Client: A phenylalanine stands just ahead of the glycine tail of my target, the sulfur carrier protein ThiS. How does my nanobody meet it?

Target: MRLMVNGEEKTLQDVRTVADLLAQFDLPPQRVAVELNQNLVRRANFEQQALSEGDQLEIVTFVGGG

Starting nanobody: QVQLQESGGGLVQAGGSLRLSCTTSGFGFSVKEMSWFRQAPGEEREFVGAIITIVDYTDYADSVKGRFTISRDNAKNTFYLQMNSLKTEDTAVYYCAKQKLGVTNGNDPSSYYWGQGTQVTVSS

The predicted pose of the binder on its target:
């Protein structure tokens, strides 16, 4: 599956959902905000939100304060 | 060729205000977060604050809370750092920075794309 992630093309295997994608990058769901095709994906939906060929994702990590 | 460009730095008297701009290009999509850092001579880069627009989240270092505000111009994909009640201790080069995928240490320079920096000098 070919995806655009944070502006870079990624070719990934065994990725069906947002949760699968996060797991392949070792990103804890509690630490990130995810936008899929300009729409926010709530954390509760990461395991159910399907990905399709050519989907565009923005993944932002919460980096805690100072 | 991802690029970040800061502008708006200069010389200002203590108690004054200054607004910095960060313009993004080369990302191929609308940038949805931005961090600001600063570095005084002989010091390490210091986190100033961050905005994550997709969830309306802002965070600031304790040393600047209540004085600095980060915002975004929705029409121009430009981020701002509004600095009020400036102190001589705020003198530094200010950088905007965009996260790379998989940021694990918020103070690691390799975790970001960096701008060239803009000098802010606060005189007494």
């Amino acid at each position: 599956m070919r995806l655009m992630v944070n502006g870079e093309e990624k070719t990934l295997q065994d990725v069906r959902t947002v949760a699968d994608l996060l797991a392949q990058f070792d990103l804890p769901p509690q630490r990130v905000a995810v936008e899929l095709n300009q729409n926010l994906v709530r954390r509760a939906n990461f395991e159910q939100q399907a990905l399709s060929e050519g989907d565009q994702l923005e993944i932002v990590t919460f980096v805690g304060g100072g | 060729q991802v690029q970040l460009q800061e502008s708006g730095g200069g010389l200002v008297q203590a108690g004054g205000s200054l607004r910095l701009s960060c313009t993004t290009s080369g990302f191929g999509f609308s940038v949805k977060e931005m961090s600001w850092f600063r570095q005084a001579p002989g010091e390490e880069r210091e986190f100033v604050g961050a905005i994550i627009t997709i969830v309306d989240y802002t965070d600031y270092a304790d040393s600047v809370k209540g004085r600095f505000t980060i915002s975004r111009d929705n029409a121009k994909n430009t981020f701002y750092l509004q600095m009020n009640s400036l102190k001589t201790e705020d003198t530094a080069v200010y950088y905007c920075a965009k996260q790379k995928l998989g940021v694990t240490n918020g103070n690691d320079p390799s975790s970001y794309y960096w701008g060239q920096g803009t000098q802010v000098t606060v005189s007494s």

Consultant: Every structure and outcome here is a computed prediction, not a measurement. Numbering runs sequentially along each chain, and residues are the binder's unless I say target. CDR2 covers that phenylalanine, target Phe62. CDR1 meets target Glu35 and Glu58, while CDR3 reaches a hydrophobic patch around target Ile59.

Client: Phe29 in CDR1 touches target Asn6, Gly7 and Glu58. Is F29Y a help, a hindrance or neither?

Consultant: Neither, in the prediction, so the start remains our reference, the best design so far. Tyrosine keeps target Gly7 and Glu58 but loses Asn6; its hydroxyl apparently adds little.

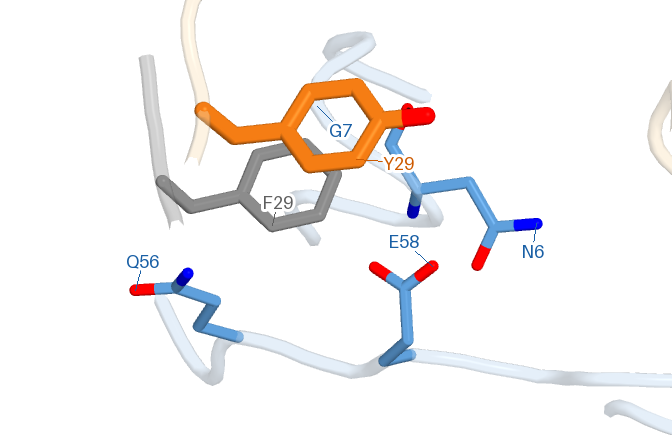
F29Y beside target Asn6, Gly7, Gln56 and Glu58, with the old side chain gray, the new orange and the target's residues blue. Here and below, any dashes link polar atoms that lie close in one sampled model; a bond that most other predictions lack is treated as absent in the text.

Client: Ile52 in CDR2 rests against target Val60 and Phe62, and Gln99 in CDR3 hydrogen-bonds to the backbone of target Thr61. True or false: I52W+Q99S boosts affinity.

Consultant: False; predicted affinity goes down. Neither new residue can be placed reliably, and the blame cannot be divided.

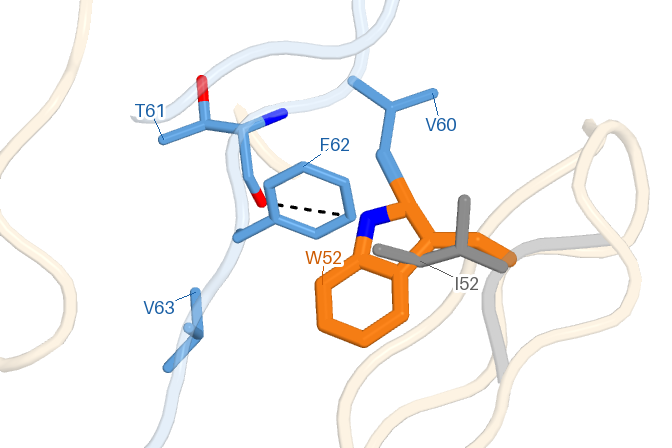
I52W with target Val60, Thr61, Phe62 and Val63.

Client: Gly106 in CDR3 only grazes target Val63. Suppose G106Y is introduced?

Consultant: Little change is expected, so the reference stays. Tyr106 and framework Phe47 both settle against target Val63, without evident benefit.

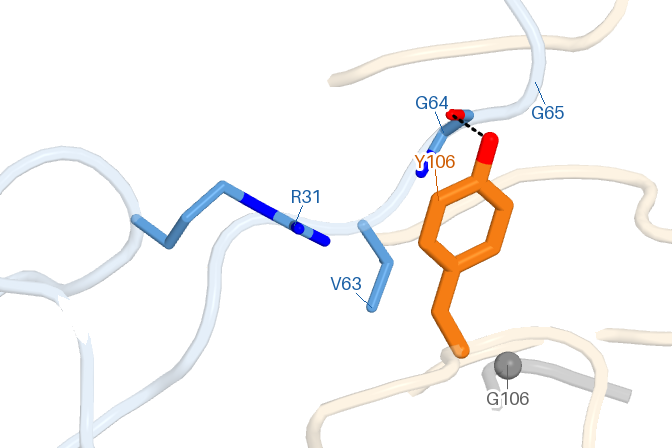
G106Y with target Arg31, Val63, Gly64 and Gly65.

Client: Asn107 in CDR3 has no lasting target contact. What consequence does N107P have?

Consultant: Essentially none for modelled binding, and it is not kept. Proline makes no lasting contact either, which may explain that, although Phe29 loses target Glu58.

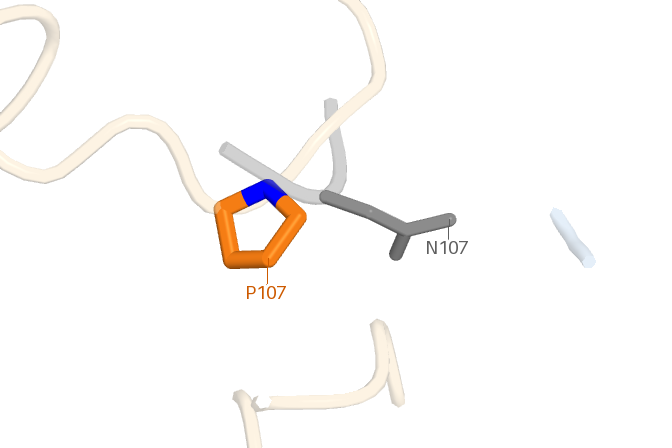
N107P, with no target residue close enough to draw.

Client: Gln99 bonds to target Thr61, and Val103 in CDR3 brushes target Thr61 and Val63. Would ordering Q99R+V103A give me a better binder?

Consultant: No, a worse one by prediction. The candidate's geometry is too uncertain to say why.

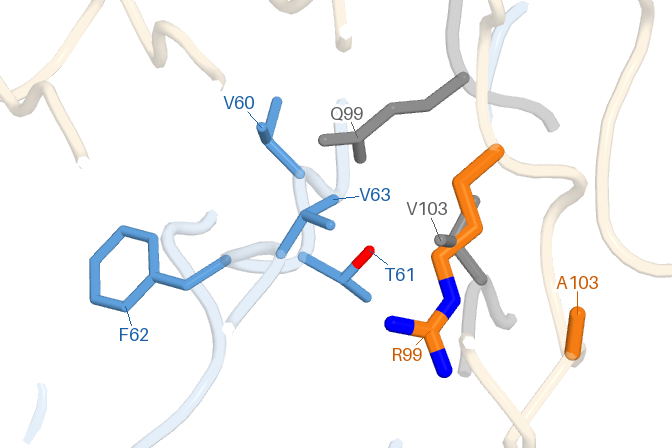
Q99R+V103A with target Val60, Thr61, Phe62 and Val63.

Client: What is your verdict on Q99L alone, replacing that partner of target Thr61?

Consultant: A predicted hindrance. Leucine's placement is unresolved, but its side chain cannot hydrogen-bond, which plausibly accounts for the loss.

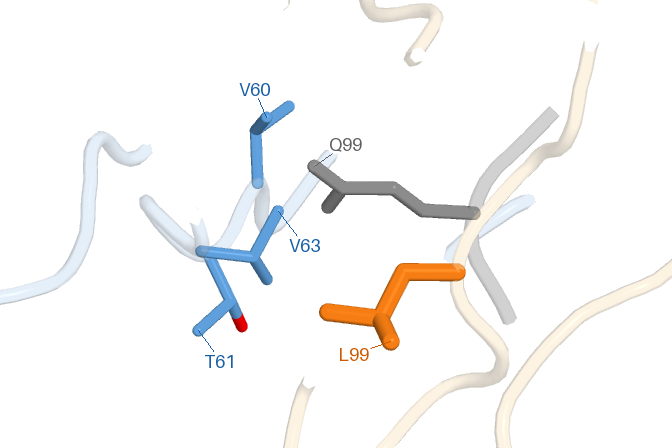
Q99L with target Val60, Thr61 and Val63.

Client: Tyr113 in CDR3 hydrogen-bonds to target Glu8. True or false: Y113G raises affinity.

Consultant: True, computed affinity goes up, and this becomes the reference. Glycine has no steady contact, but Phe27 now meets target Asn6 and Gly7, and Ile54 trades target Ala33 for Glu58. Removing the ring may let the binder settle differently.

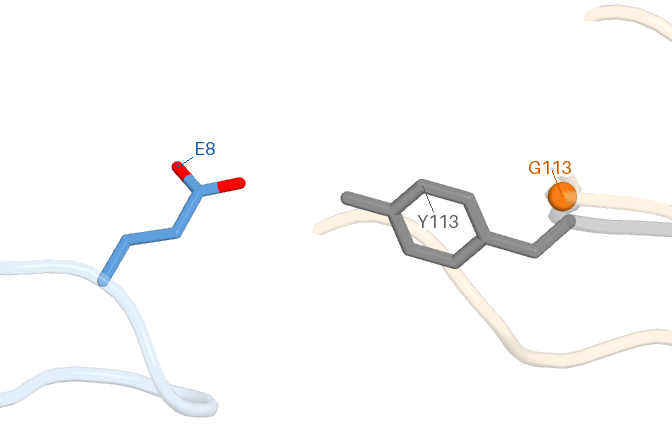
Y113G with target Glu8.

Client: Asp59 in CDR2 touches target Gly64 and bonds to the backbone of target Gly65. Leu101 in CDR3 lies against target Val5, Phe25 and Ile59. What would happen with D59S+L101F?

Consultant: Binding is expected to improve, and both are carried forward. Serine keeps the bond, while phenylalanine adds target Lys10 and Leu27, perhaps filling the patch better. Tyr57 gains a hydrogen bond to target Val63 and Val103 one to target Thr61, though Phe27 loses its new contacts. Neither substitution can take sole credit.

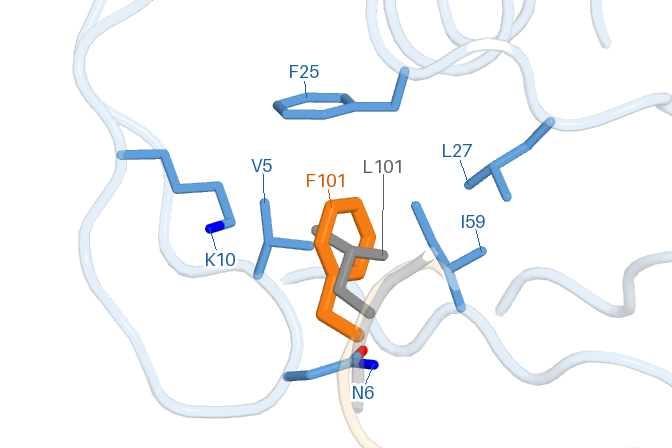
L101F with target Val5, Asn6, Lys10, Phe25, Leu27 and Ile59.

Client: Ile52 sits on target Val60 and Phe62, and Tyr112 in CDR3 skims target Val63. What does I52L+Y112I do?

Consultant: Predicted binding becomes far weaker. Neither replacement has a dependable position, so contacts offer no explanation.

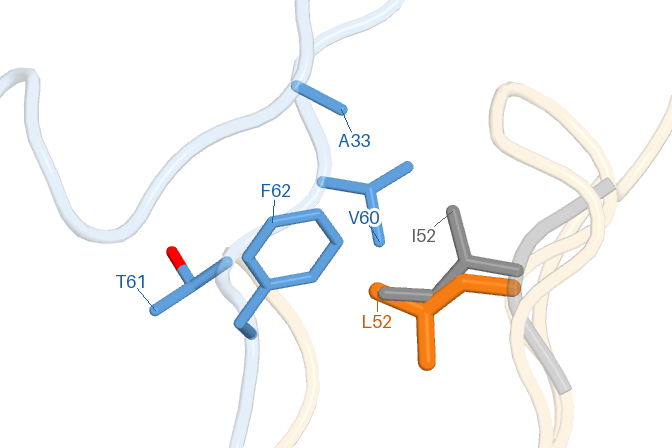
I52L with target Ala33, Val60, Thr61 and Phe62.

Client: Val31 in CDR1 makes no consistent target contact. Would V31K give me a better binder?

Consultant: Yes, as modelled, and it is the new reference. Lysine hardly reaches target Glu58, but Ser30 now hydrogen-bonds to that glutamate, and Phe29 pairs backbones with target Asn6 while leaving Gly7. The benefit may come from a repositioned loop, possibly helped by positive charge near the acid.

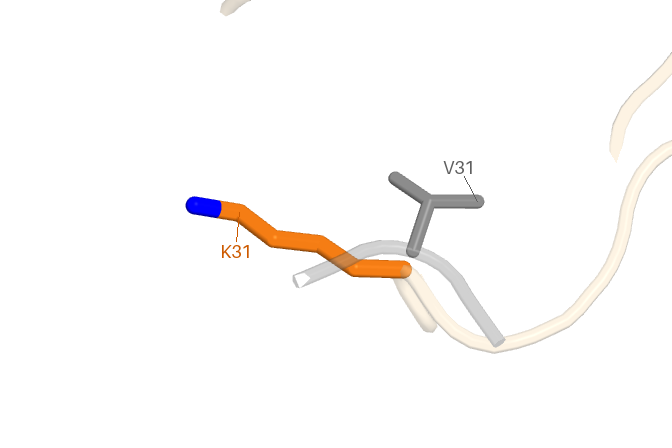
V31K, with no target residue close enough to draw.

Client: Ile52 contacts target Val60 and Phe62, and the backbone of Val103 bonds to target Thr61. Does I52P+V103I help or hinder?

Consultant: It is predicted to hinder greatly. No trustworthy arrangement emerges; proline might distort CDR2, but its effect is not isolated.

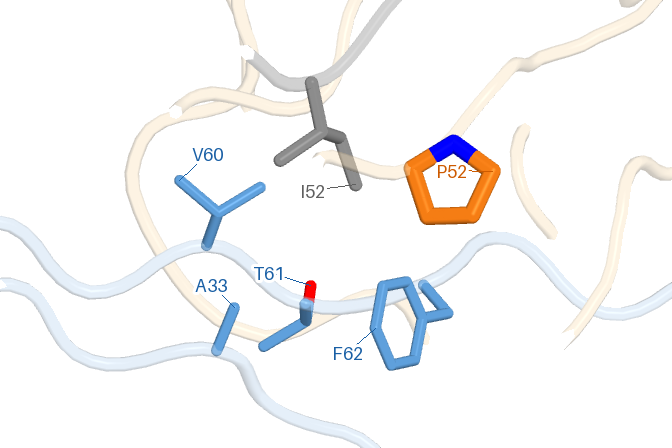
I52P with target Ala33, Val60, Thr61 and Phe62.

Client: Phe29 pairs backbones with target Asn6, and Ile52 has those same hydrophobic partners. True or false: F29H+I52M boosts affinity.

Consultant: False; computed affinity falls sharply. Histidine keeps the backbone bond, and methionine keeps both partners while adding target Thr61, so the contacts do not explain the fall.

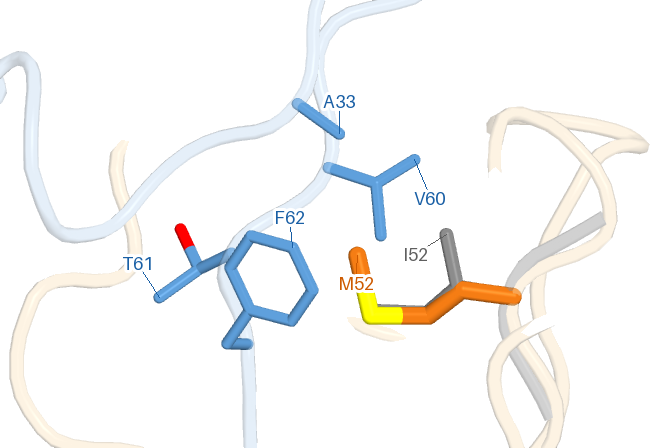
I52M with target Ala33, Val60, Thr61 and Phe62.

Client: Suppose Q99L goes into the present reference, where Gln99 still bonds to target Thr61?

Consultant: Binding is expected to weaken. Leucine touches target Thr61 without the hydrogen bond, Val103 loses its own bond there, and Phe47 leaves target Val63. The glutamine amide seems to anchor this region.

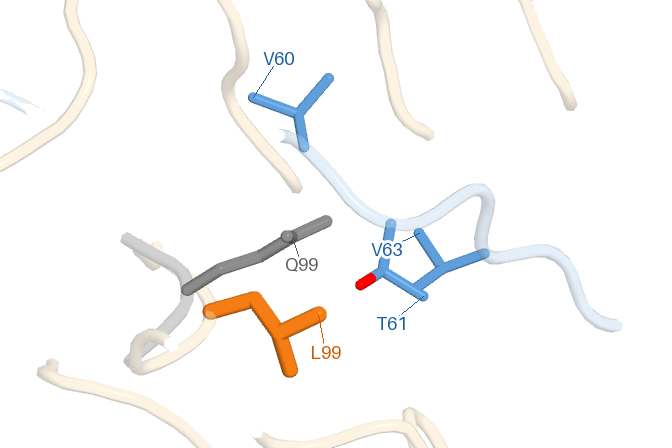
Q99L with target Val60, Thr61 and Val63.

Client: Ser59 now only brushes target Val63, Gly64 and Gly65, while Gln99 holds target Thr61. What follows from S59D+Q99L?

Consultant: Modelled binding becomes much weaker. Aspartate bonds to the backbone of target Gly65, leucine touches target Thr61 and Val63, and CDR1 gains backbone bonds. However, the hydrogen bonds from Gln99 and Tyr57 disappear, which may outweigh those gains.

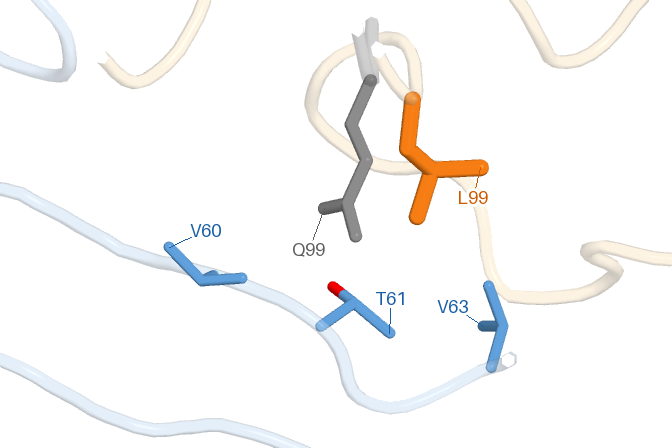
Q99L with target Val60, Thr61 and Val63.

Client: Ser30 in CDR1 touches target Asn6 and hydrogen-bonds to target Glu58. Would ordering S30I get me a better binder?

Consultant: No, a far worse one by prediction. Isoleucine lies against target Asn6, Glu58 and Val60, and Ile54 loses target Ala33 and Val60. Replacing a hydroxyl with hydrocarbon bulk beside a carboxylate is probably costly, even though the backbones of Lys31 and Lys32 now bond to that glutamate.

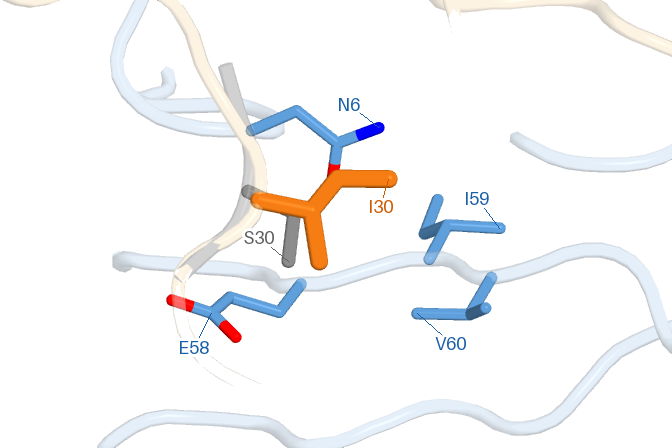
S30I with target Asn6, Glu58, Ile59 and Val60.

Client: Phe29 bonds through its backbone to target Asn6, and Gly106 grazes target Val63. Your verdict on F29Y+G106Y?

Consultant: A predicted help, and both join the reference. Tyr29 keeps the bond and Tyr106 covers target Thr61 and Val63, although Val103 loses its hydrogen bond. Each was neutral alone in the starting design, so the gain may depend on their pairing or on the intervening substitutions.

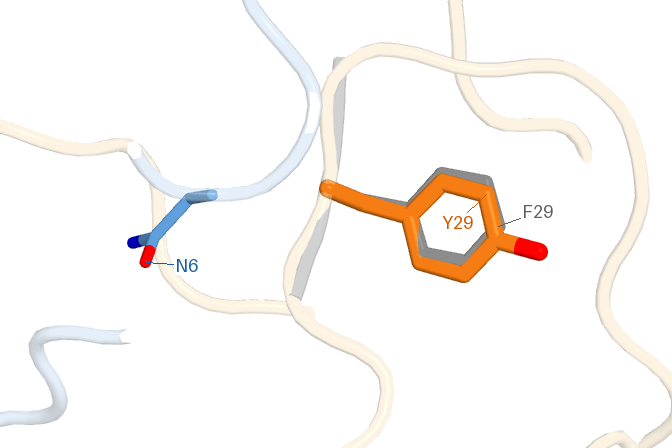
F29Y with target Asn6.

Client: Lys32 in CDR1 forms a salt bridge with target Glu35 and leans on target Glu58. True or false: K32N increases affinity.

Consultant: False; expected affinity drops. Asparagine hydrogen-bonds to both glutamates, but a neutral amide probably cannot replace the charge. Ile54 also loses target Glu58 and Val60.

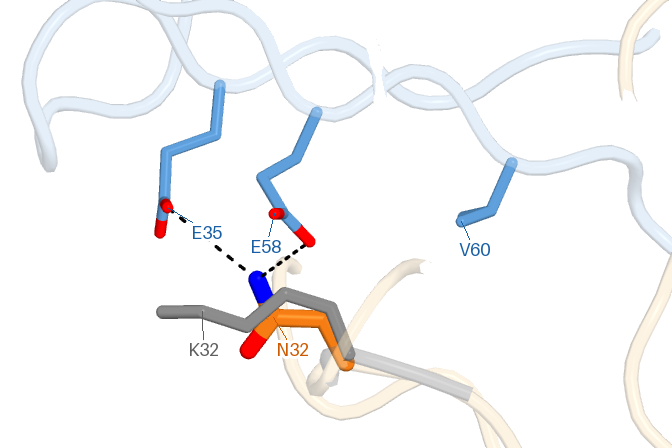
K32N with target Glu35, Glu58 and Val60.

Client: Suppose I52M comes alone, where isoleucine meets target Val60 and Phe62?

Consultant: Predicted binding weakens. Methionine keeps both and adds target Thr61, but Phe47 loses target Val63 and Ile54 loses target Val34. Compact, branched isoleucine may fit better than a long, flexible chain.

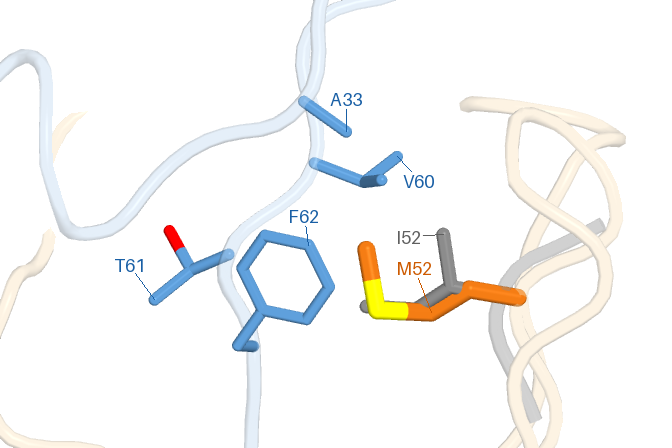
I52M with target Ala33, Val60, Thr61 and Phe62.

Client: Which candidate comes out best overall?

Consultant: The one carrying F29Y+V31K+D59S+L101F+G106Y+Y113G. It is predicted to bind far better than the start, with a confidently modelled interface.

Its sequence: QVQLQESGGGLVQAGGSLRLSCTTSGFGYSKKEMSWFRQAPGEEREFVGAIITIVDYTSYADSVKGRFTISRDNAKNTFYLQMNSLKTEDTAVYYCAKQKFGVTNYNDPSSYGWGQGTQVTVSS

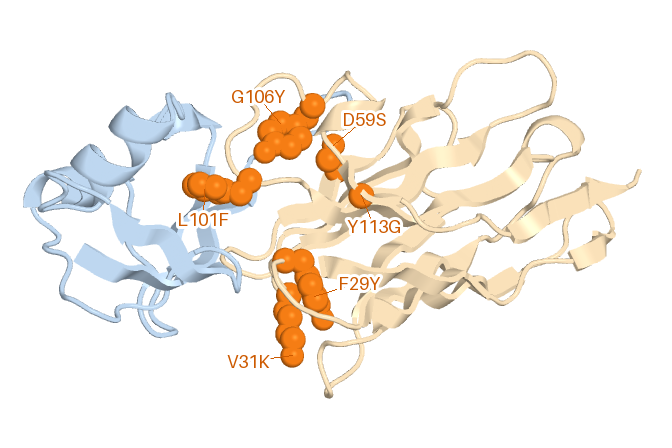
The whole final complex, target pale blue and binder pale orange, with side chains that differ from the start as orange spheres.

Client: What does this target want from a binder?

Consultant: The predictions favor hydrophobic cover over target Val60 and Phe62, supplied by Ile52 with Ile54, Val55 and Tyr57, alongside hydrogen bonds to the target backbone, from Gln99 to Thr61 and from Tyr57 to Val63. At the acidic patch they favor positive Lys32 for target Glu35 and small, polar Ser30 for target Glu58, with lysine at 31. Glycine is preferred to tyrosine at 113. The best candidate also puts aromatic rings at 101, near target Phe25, and at 106, over target Val63, though both entered with a partner substitution.

They disfavor hydrophobic bulk at 30, losing the charge at 32, and replacing Ile52 or Gln99. Every candidate altering either of those two fares worse, although only I52M and Q99L are seen alone.